# Supplementary Note: Sequential Substitutions in an Antibody Fv Against a Lipoyl-Binding Domain

The target is a lipoyl-binding domain-containing protein from Levilactobacillus, and the binder is an antibody Fv.

Target sequence: MWWEQRHAIYRLGITSDAIQQLGKISFAELLVEPDQVLDQDQDILEVESDKTVQNFKTPFEGTVVDVNHFLVENPDAINSNRQLENWVLDIRIDFD

Starting Fv, heavy then light chain: VH: EVQLQESGTELVKPGASVKISCKASGYNSTKHVLHWVKQRPEQGLEWIGYIAPKKGKAKYNEKFKVKATLTADQSSSTAYMQLNSLTSEDSAVYFCKRDSSSKERKEYWGQGTTLTVSS VL: DIELTQSPSSLSASLGGKVTITCKASQDVGKYLGWYQHKPGKGPRLLIHYTNRLAPGIPSRFRGSGSGRDYSFSISNLEGGDIATYYCLQYYYPSTFGGGTKLEIK

Computed backbone of the complex, before any changes:
Amino acid sequence: MWWEQRHAIYRLGITSDAIQQLGKISFAELLVEPDQVLDQDQDILEVESDKTVQNFKTPFEGTVVDVNHFLVENPDAINSNRQLENWVLDIRIDFD
Amino acid sequence: EVQLQESGTELVKPGASVKISCKASGYNSTKHVLHWVKQRPEQGLEWIGYIAPKKGKAKYNEKFKVKATLTADQSSSTAYMQLNSLTSEDSAVYFCKRDSSSKERKEYWGQGTTLTVSS
Amino acid sequence: DIELTQSPSSLSASLGGKVTITCKASQDVGKYLGWYQHKPGKGPRLLIHYTNRLAPGIPSRFRGSGSGRDYSFSISNLEGGDIATYYCLQYYYPSTFGGGTKLEIK
Repeated sequence: MWWEQRHAIYRLGITSDAIQQLGKISFAELLVEPDQVLDQDQDILEVESDKTVQNFKTPFEGTVVDVNHFLVENPDAINSNRQLENWVLDIRIDFD
Repeated sequence: EVQLQESGTELVKPGASVKISCKASGYNSTKHVLHWVKQRPEQGLEWIGYIAPKKGKAKYNEKFKVKATLTADQSSSTAYMQLNSLTSEDSAVYFCKRDSSSKERKEYWGQGTTLTVSS
Repeated sequence: DIELTQSPSSLSASLGGKVTITCKASQDVGKYLGWYQHKPGKGPRLLIHYTNRLAPGIPSRFRGSGSGRDYSFSISNLEGGDIATYYCLQYYYPSTFGGGTKLEIK
């Protein structure tokens, strides 16, 4: 996962290397929702490709602020390598 | 169906304390933060803070750090807001709310609790 | 705390018309800004989140735009049911509401 810090909020997305290893994407599912409190290394996205099923995890403990519904509705966007399209969720680190 | 049920209307005297409840149903309330909002006719809406029930930890707007205490009881799926040292400025409608679910993409609000502080 | 300055504080407009409300933040809120409708006796209703995303069931005559510190909200084809007070909310951190805009329709 890549991440971009916006003060107390971090945007998480899928790295170029992970995208290349996935192959052709057929399905994606968000495993979390806004206002949900996540533990470090909790699964946040499940991706199914022609090669494998892979779960992506949050590197941070925190509270979900927003999720990228476009990614789930358009799984091919995962293959685009564009951070505006392949971000997964925003998380706030507010209890440390 | 997600529902937030608040405690009933309160009439209290200045200087007292009050504890407002918000009972959650239709979802796993321990995994989600719960927000509290104050509404007054002249001052509009003010965000008070939120609580993470599983962690027992809360975050507050600076204005409310001394006035309000947020707690939660996981076994009853109920969150509480205690307001101390009540003045007429605390007379308001108080809402609990939960942000949208990813499946329904819909916010959920309690029905509101009217607090009246009068001598 | 991040201050939201909402303008105007009140509006009067005709049925079928259009109104625009602005919200200026004291600092950049990264598009983490929403718009709420509030009617007496009811809880607030989310209309728009993340600057321009309609909440479910909200018709497209409600629109939002903006970035940085400057955000706007419009209602087209005004209906009697639009009589309410409207609030912006930033949820960048910590959350704060704008002062509100009372809308009357004549």

Structures and binding outcomes alike are computed by a model, not measured. Binder residues carry the prefix H: or L:, and residues without a prefix belong to the target. Numbering is sequential along each chain, not an antibody scheme. "The reference" is the best design so far, and each candidate is compared with it.

The site combines strands and loops. Acidic residues (Glu33, Asp35, Glu61, Asp66, Asp90, Asp94) lie among basic ones (Arg6, Arg11, Arg92) and apolar ones (Ile9, Val37, Val65, Phe95). In the starting model, the heavy chain covers the 33–37 stretch and Phe95, while the light chain covers Arg6 to Arg11, Val65 and Asp90.

## 1. H:His32 to Phe, H:Asp99 to Asn

Together, H:His32 to Phe (CDR-H1) and H:Asp99 to Asn (CDR-H3) seem to enhance predicted affinity, and the candidate becomes the reference. H:His32 hydrogen-bonds to Glu33 and packs against Glu33, Asp35 and Gln36; Phe keeps the packing without the hydrogen bond. At 99, the backbone hydrogen bond to Asp35 persists, while Asn removes a negative charge from beside that acid. Relief of this repulsion probably helps, though the two effects are not separated.

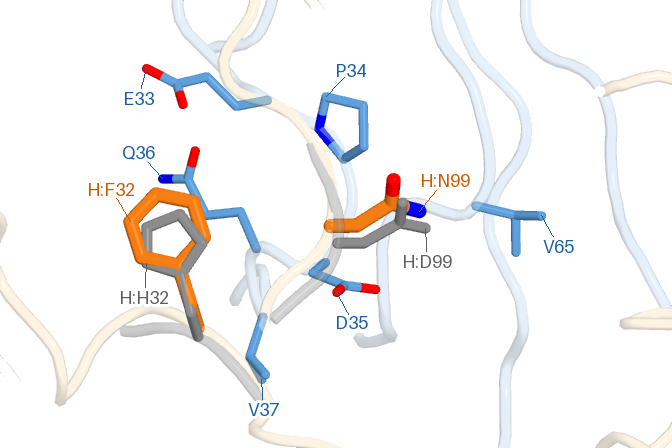
Close-up of H:His32 to Phe and H:Asp99 to Asn, with old side chains in gray, new ones in orange and target residues, including Glu33, Asp35 and Gln36, in blue. These views use one predicted model apiece and draw its polar contacts as dashes; some don't hold up in repeat predictions, and the text doesn't count them.

## 2. H:Phe32 to Leu, H:Ala52 to Gly, L:Tyr92 to Arg

Scored together: H:Phe32 to Leu, H:Ala52 to Gly (CDR-H2) and L:Tyr92 to Arg (CDR-L3). Predicted verdict: loss, so the reference stands. Leu32 retains the packing of Phe, but Gly52 gives up contact with Phe95. L:Tyr92 packs on His7 and hydrogen-bonds to the backbone of Ala8; Arg instead sits near Arg6, where like charges plausibly repel. The binder also shifts, so no single substitution can be blamed.

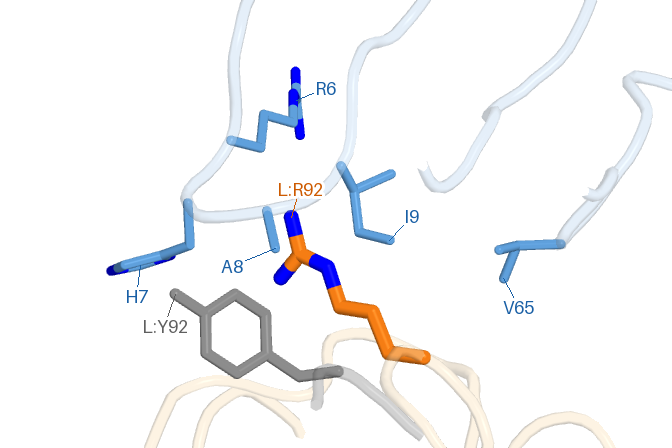
Close-up of L:Tyr92 to Arg, with target residues Arg6, His7, Ala8 and Ile9 drawn.

## 3. H:Phe32 to Asn, H:Lys59 to Ala, L:Tyr32 to Glu

After H:Phe32 to Asn, H:Lys59 to Ala (CDR-H2) and L:Tyr32 to Glu (CDR-L1), the modelled interface is plausibly as stable as before, and the reference is retained. Asn32 hydrogen-bonds to Glu33 and packs on Asp35, while Ala59 still touches Asp94. L:Tyr32 packs on Ile9, Val65 and Asp90 and hydrogen-bonds to Asp90. Glu trades most of this for a salt bridge with Arg11, but lies close to acidic Asp90. Gains and losses may offset each other.

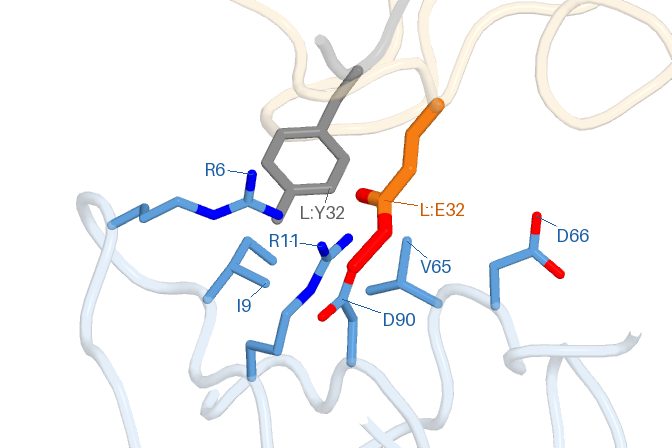
Close-up of L:Tyr32 to Glu, with target residues Ile9, Arg11, Val65 and Asp90 among those drawn.

## 4. H:Lys57 to His, L:Asp28 to Thr, L:Tyr50 to Phe

Here H:Lys57 to His (CDR-H2), L:Asp28 to Thr (CDR-L1) and L:Tyr50 to Phe (CDR-L2) lower predicted binding by a large margin; the reference is unchanged. His57 loses most of the packing that Lys has on Phe95, and position 28 has little contact either way. L:Tyr50 hydrogen-bonds to Arg11. Phe packs on Val65 and Asp66 but has no hydroxyl to maintain that bond, a likely contributor to the loss.

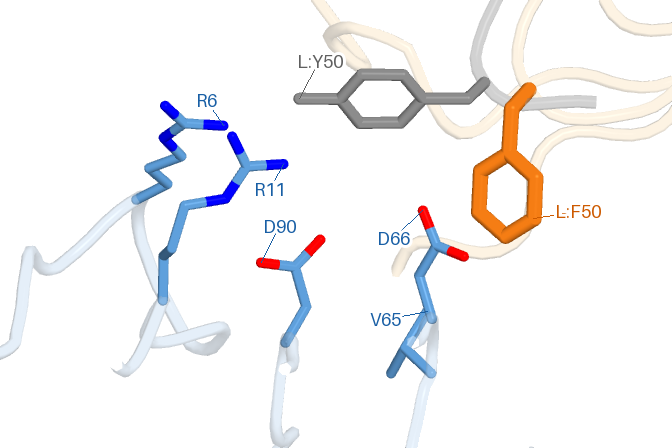
Close-up of L:Tyr50 to Phe, with target residues Arg11, Val65 and Asp66 among those drawn.

## 5. H:Val33 to Leu, H:Asn99 to Arg, L:Gly30 to Asp

Curator note — with H:Val33 to Leu (CDR-H1), H:Asn99 to Arg and L:Gly30 to Asp (CDR-L1) in place, the binder is predicted to bind the target better, and this candidate becomes the reference. Leu33 keeps the backbone pairing with Asp35 and the packing on Asp35 and Thr63, and adds Phe95. Arg99 packs on Pro34 and Asp35 and hydrogen-bonds to the backbone of Val65. L:Gly30 touches nothing, whereas Asp forms a salt bridge with Arg6. Added apolar and charged contacts plausibly contribute, in unknown proportions.

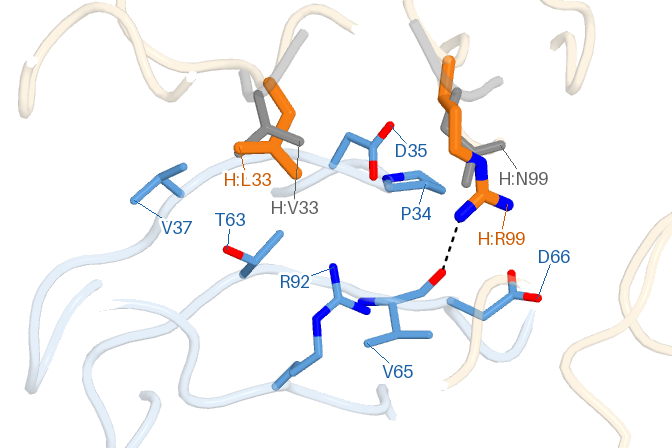
Close-up of H:Val33 to Leu and H:Asn99 to Arg, with target residues Pro34, Asp35, Thr63 and Val65 among those drawn.

## 6. H:Phe32 to Arg, L:Tyr92 to Lys

What H:Phe32 to Arg and L:Tyr92 to Lys do, basically, is reduce predicted binding, so the reference carries on. Phe32 packs on Glu33 and Gln36; Arg reaches Glu29 instead, with a salt bridge there and a hydrogen bond to the backbone of Leu30. L:Tyr92 packs on His7 and Ile9 and bonds to the backbone of Arg6, all of which Lys loses. The binder adopts a different placement, and the new salt bridge apparently does not compensate.

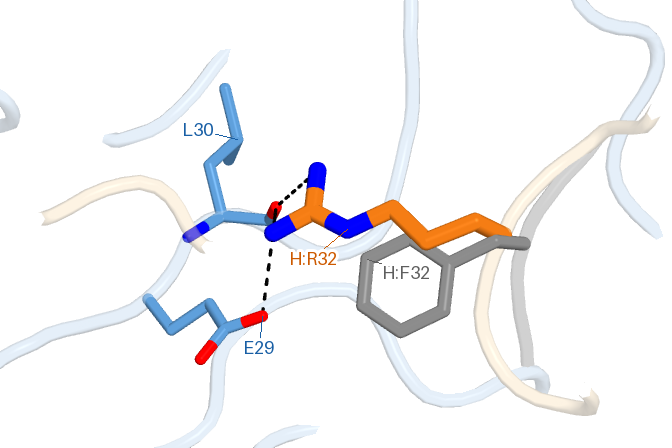
Close-up of H:Phe32 to Arg, with the old binder laid onto the new pose and target residues Glu29 and Leu30 drawn.

## 7. H:Leu33 to Ala, H:Ser100 to Met

The pair H:Leu33 to Ala and H:Ser100 to Met (CDR-H3) seems to diminish predicted affinity strongly, and the reference remains in place. Ala33 keeps the backbone pairing and some packing with Asp35, but loses Thr63 and Phe95. Position 100 makes only marginal contact before and after. The shorter side chain at 33 probably leaves apolar contact unfilled.

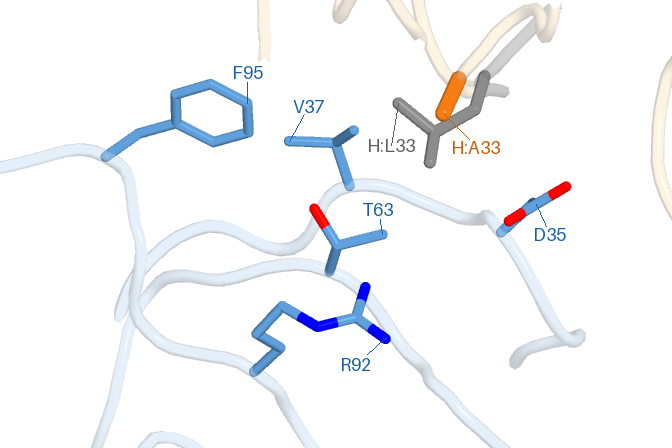
Close-up of H:Leu33 to Ala, with target residues Asp35, Thr63 and Phe95 among those drawn.

## 8. H:Phe32 to His, H:Leu33 to Ala, H:Arg99 to Asn

Scored as a set: H:Phe32 to His, H:Leu33 to Ala and H:Arg99 to Asn. Predicted verdict: a large loss, with the reference kept. In the reference, Phe32 packs on Glu33 and Gln36, Leu33 spans Asp35, Thr63 and Phe95, and Arg99 engages Pro34 and the backbone of Val65. The model finds no reliable placement for the altered binder, so replacement contacts cannot be described or the loss assigned to one position.

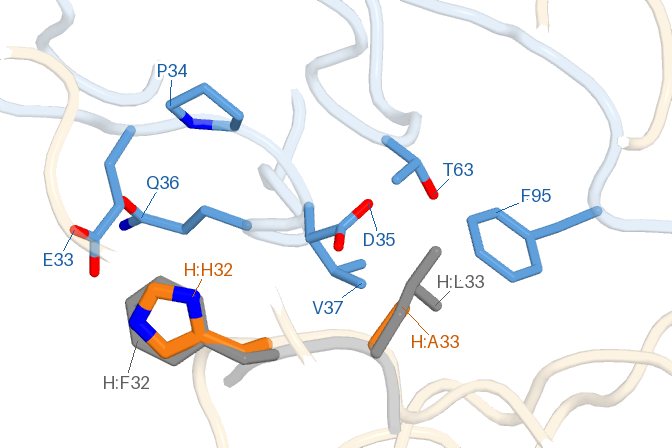
Close-up of H:Leu33 to Ala and H:Phe32 to His, with target residues Glu33, Asp35, Gln36 and Phe95 among those drawn.

## 9. H:Asn28 to Val, H:Lys31 to Asp

With H:Asn28 to Val and H:Lys31 to Asp, both in CDR-H1, the modelled interface is plausibly more stable, and the candidate becomes the reference. Residue 28 has no steady target contact in either form. At 31, the backbone pairing with Val37 survives, and Asp adds a hydrogen bond and packing with Gln36. This polar match is a reasonable explanation. Elsewhere, H:Lys54 gains a salt bridge with Asp39, while H:Arg99 loses its bond to the Val65 backbone.

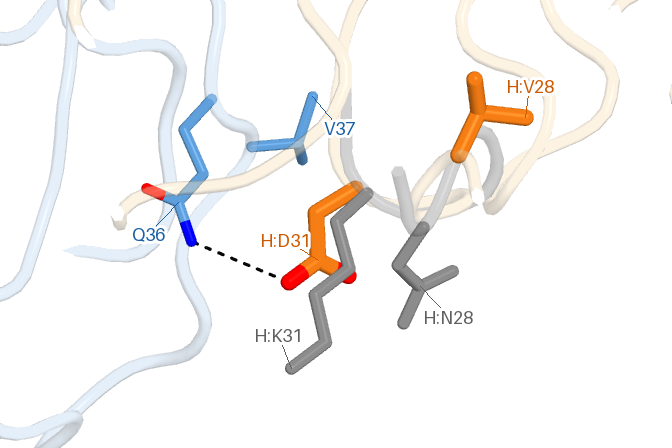
Close-up of H:Lys31 to Asp and H:Asn28 to Val, with target residues Gln36 and Val37 drawn.

## 10. H:Tyr50 to Thr, L:Asp30 to His, L:Tyr92 to Asn

Here H:Tyr50 to Thr (CDR-H2), L:Asp30 to His and L:Tyr92 to Asn lower predicted binding greatly; the reference holds. H:Tyr50 hydrogen-bonds to Arg92 and Asp94, whereas Thr only packs on Phe95. L:His30 packs on His7 but lacks the salt bridge of Asp with Arg6. L:Asn92 loses the packing on His7 and Ile9. Lost polar and aromatic contacts probably add up, without showing which matters most.

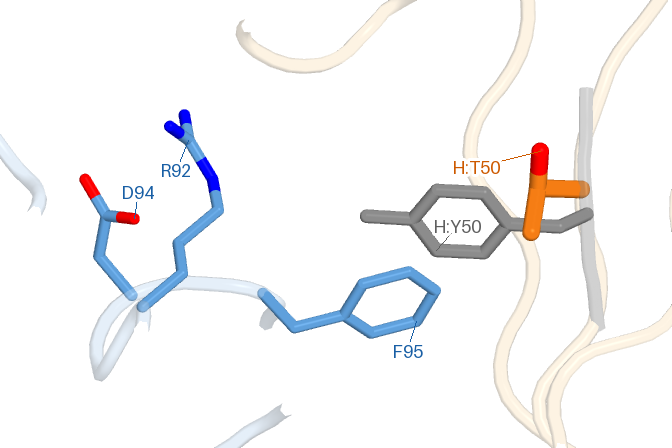
Close-up of H:Tyr50 to Thr, with target residues Arg92, Asp94 and Phe95 drawn.

## 11. H:Lys55 to Leu, H:Lys57 to Arg, H:Ser102 to Ile

Curator note — with H:Lys55 to Leu, H:Lys57 to Arg and H:Ser102 to Ile in place, the binder is predicted to bind the target worse, and the reference stays. Leu55 cannot form the salt bridge that Lys has with Glu61, a plausible cost. Arg57 keeps its packing on Phe95 and gains a hydrogen bond to that residue's backbone. Ile102 packs on Leu31 and Gln36 but drops the hydrogen bond of Ser to the Leu31 backbone.

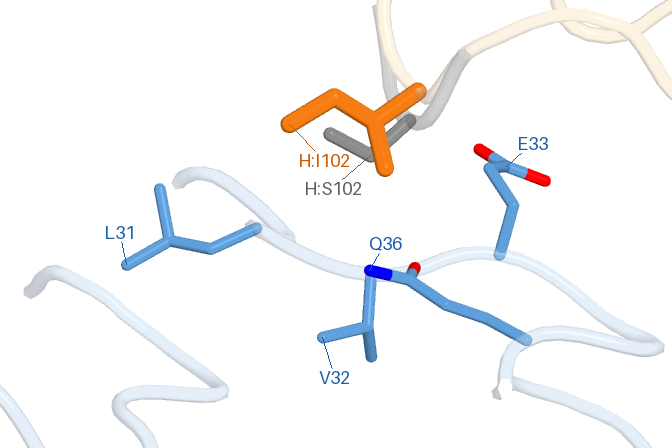
Close-up of H:Ser102 to Ile, with target residues Leu31, Val32, Glu33 and Gln36 drawn.

## 12. H:Arg99 to Ser, L:Tyr50 to Lys, L:Tyr92 to Asp

What H:Arg99 to Ser, L:Tyr50 to Lys and L:Tyr92 to Asp do, basically, is reduce predicted binding sharply, leaving the reference as it was. Arg99 has a salt bridge with Glu33 and a hydrogen bond to the Pro34 backbone; Ser bonds to Asp35 instead. L:Tyr50 hydrogen-bonds to Arg11 and packs on Trp87, while Lys forms a salt bridge with Asp66 but crowds Arg11 with like charge. L:Asp92 swaps packing on His7 and Ile9 for a hydrogen bond to His7. Poorer charge pairing is a likely factor.

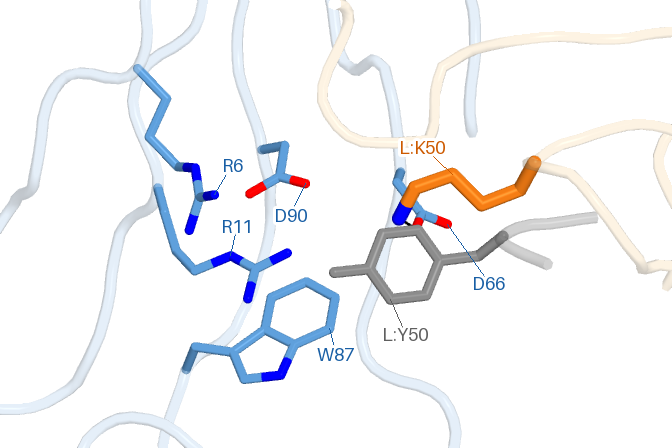
Close-up of L:Tyr50 to Lys, with target residues Arg11, Asp66 and Trp87 among those drawn.

## 13. H:Glu104 to Gly, L:Tyr92 to Phe

Substituting H:Glu104 to Gly (CDR-H3) and L:Tyr92 to Phe seems to leave predicted affinity intact, and the reference is not replaced. Residue 104 is only marginally near Glu33 in both forms. Phe92 retains the packing on His7 and Ile9, suggesting that the aromatic ring matters more here than the hydroxyl.

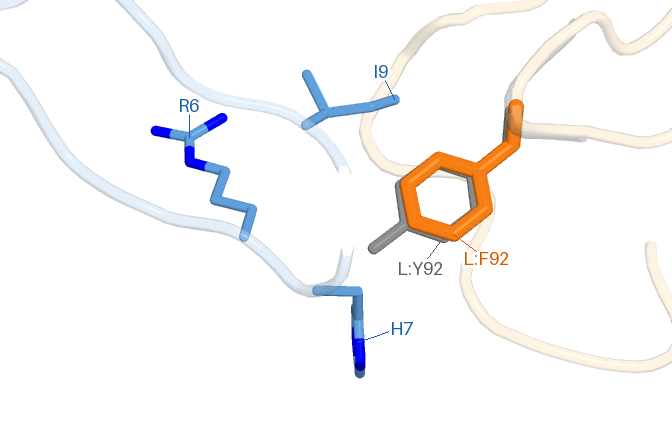
Close-up of L:Tyr92 to Phe, with target residues Arg6, His7 and Ile9 drawn.

## 14. H:Leu33 to Ser, L:Tyr91 to Met

Scored together: H:Leu33 to Ser and L:Tyr91 to Met (CDR-L3). Predicted verdict: a large loss; the reference persists. Leu33 packs on Asp35, Val37, Thr63 and Phe95, but small, polar Ser barely reaches the first two and loses the backbone pairing with Asp35. L:Tyr91 packs on Val65 and Asp66 and hydrogen-bonds to Asp66; Met keeps none of this. Loss of apolar contact at 33 is a likely part of the result.

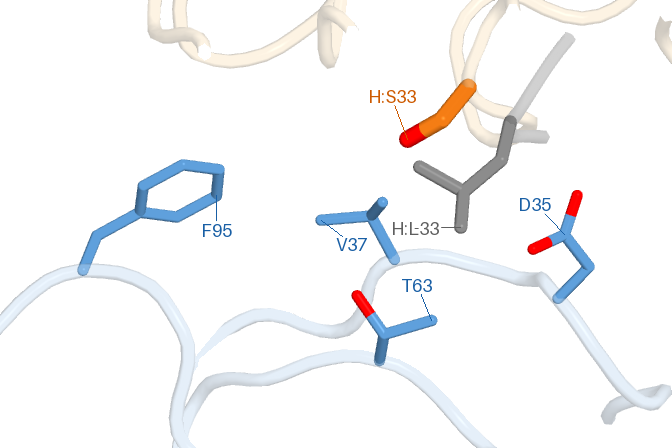
Close-up of H:Leu33 to Ser, with target residues Asp35, Val37, Thr63 and Phe95 drawn.

## 15. H:Phe32 to Leu, L:Tyr32 to Gly, L:Tyr93 to Leu

After H:Phe32 to Leu, L:Tyr32 to Gly and L:Tyr93 to Leu (CDR-L3), the modelled interface is plausibly much less stable, so the reference continues. H:Leu32 keeps only Gln36 from a packing surface that included Glu33 and Asp35. L:Gly32 has no side chain to cover Ile9, Val65 and Asp90 or to bond to Asp90, probably a substantial cost. L:Leu93 still packs on Arg92.

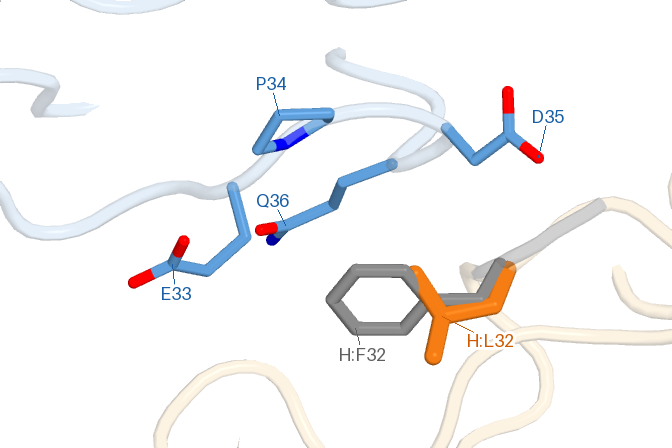
Close-up of H:Phe32 to Leu, with target residues Glu33, Pro34, Asp35 and Gln36 drawn.

## 16. H:Ser102 to Phe, L:Tyr50 to Trp, L:Arg53 to Leu

Here H:Ser102 to Phe, L:Tyr50 to Trp and L:Arg53 to Leu (CDR-L2) lower predicted binding, and the reference is kept. Phe102 loses the bond to the Leu31 backbone and the packing on Val32, with only slight contact at His69. L:Trp50 gives up the hydrogen bond to Arg11 and the packing on Trp87. L:Arg53 has only marginal contacts to lose. The bulkier side chains plausibly fit less well.

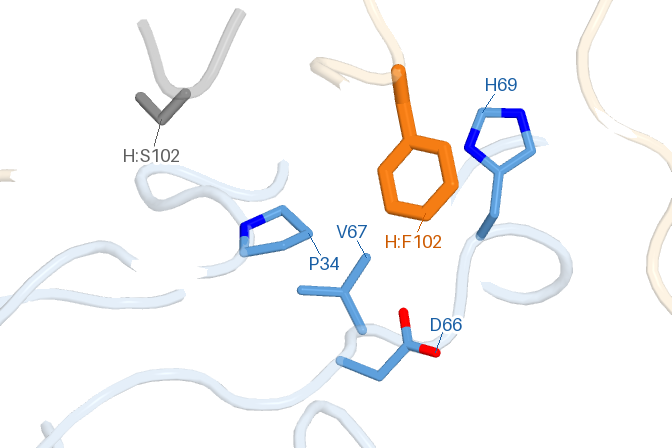
Close-up of H:Ser102 to Phe, with the old binder laid onto the new pose and target residues Pro34, Asp66, Val67 and His69 drawn.

## 17. H:Asp31 to Met, H:Phe32 to Ser, L:Tyr91 to Asn

Curator note — with H:Asp31 to Met, H:Phe32 to Ser and L:Tyr91 to Asn in place, the binder is predicted to bind the target far worse; the reference is unaltered. Met31 packs on Glu33 but loses the hydrogen bond to Gln36 and the backbone pairing with Val37. Ser32 makes no steady contact. L:Asn91 bonds to Asn74 rather than Asp66. The binder settles differently, and lost aromatic packing may contribute.

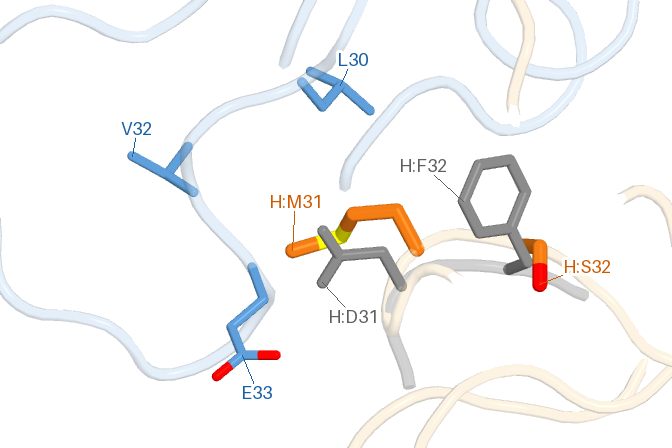
Close-up of H:Asp31 to Met and H:Phe32 to Ser, with the old binder laid onto the new pose and target residues Leu30, Val32 and Glu33 drawn.

## 18. H:Glu104 to Gly, L:Ser95 to Tyr

What H:Glu104 to Gly and L:Ser95 to Tyr (CDR-L3) do, basically, is leave predicted binding as it was, and the reference is not displaced. Gly104 again changes little near Glu33. L:Ser95 has no steady contact, while Tyr hydrogen-bonds to Asp35. Elsewhere, H:Lys59 loses its contacts with Asp94 and H:Arg99 its bond to the Pro34 backbone, which may offset the gain.

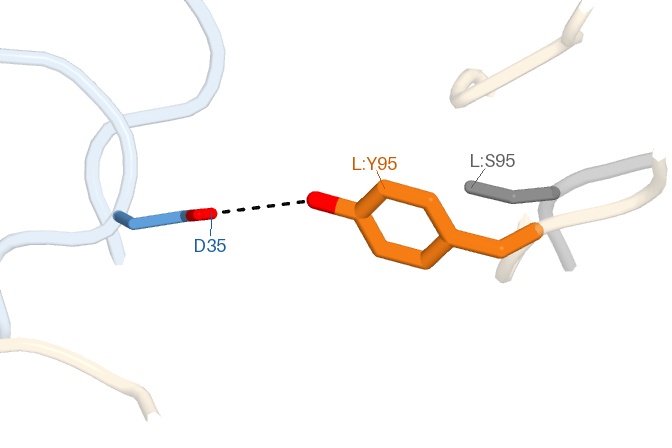
Close-up of L:Ser95 to Tyr, with target residue Asp35 drawn.

## Final design

The best design is the candidate from section 9, predicted to bind far better than the start. It carries H:Asn28 to Val, H:Lys31 to Asp, H:His32 to Phe, H:Val33 to Leu, H:Asp99 to Arg and L:Gly30 to Asp.

Final Fv, heavy then light chain: VH: EVQLQESGTELVKPGASVKISCKASGYVSTDFLLHWVKQRPEQGLEWIGYIAPKKGKAKYNEKFKVKATLTADQSSSTAYMQLNSLTSEDSAVYFCKRRSSSKERKEYWGQGTTLTVSS VL: DIELTQSPSSLSASLGGKVTITCKASQDVDKYLGWYQHKPGKGPRLLIHYTNRLAPGIPSRFRGSGSGRDYSFSISNLEGGDIATYYCLQYYYPSTFGGGTKLEIK

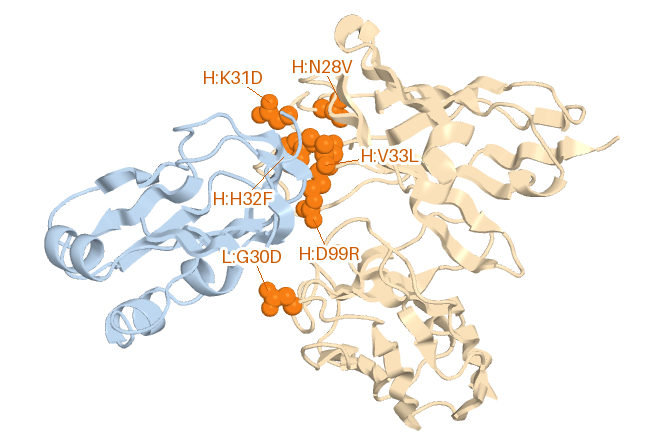
The whole final complex, with the target in pale blue, the binder in pale orange and the side chains that differ from the start as orange spheres.

## What this target wants from a binder

The predictions favor a heavy chain that lines the 33–37 stretch and reaches Phe95. Position H:33 wants a larger apolar side chain: Leu does best, while Ala and Ser appear only in strongly weakened sets. H:32 favors Phe, although Asn is tolerated in one combination. H:31 suits Asp, beside Gln36. H:99 favors Arg, close to Glu33 and Pro34, over the Asp, Asn and Ser tried there, though always alongside other changes.

Supporting positions are less firmly resolved. H:Tyr50 offers hydrogen bonds to Arg92 and Asp94, H:Lys55 pairs with Glu61, and small H:Ser102 fits where Ile and Phe accompany losses.

On the light chain, Asp at L:30 complements Arg6. L:Tyr50 is best retained, since Phe, Lys and Trp all lose its hydrogen bond to Arg11 in weakened sets. L:92 wants an aromatic ring, Tyr or Phe, against His7 and Ile9; Arg, Lys, Asp and Asn all accompany losses. L:Tyr91 also merits keeping. At L:32, Tyr covers Ile9 and Val65; Glu is tolerated in one mixture, whereas Gly occurs in a strongly weakened one.

The patterns to avoid are like charges near Arg6, Arg11 or Asp35, and small side chains where H:Leu33 fills apolar space. Most substitutions were tested together, so these remain leanings of the model rather than isolated effects.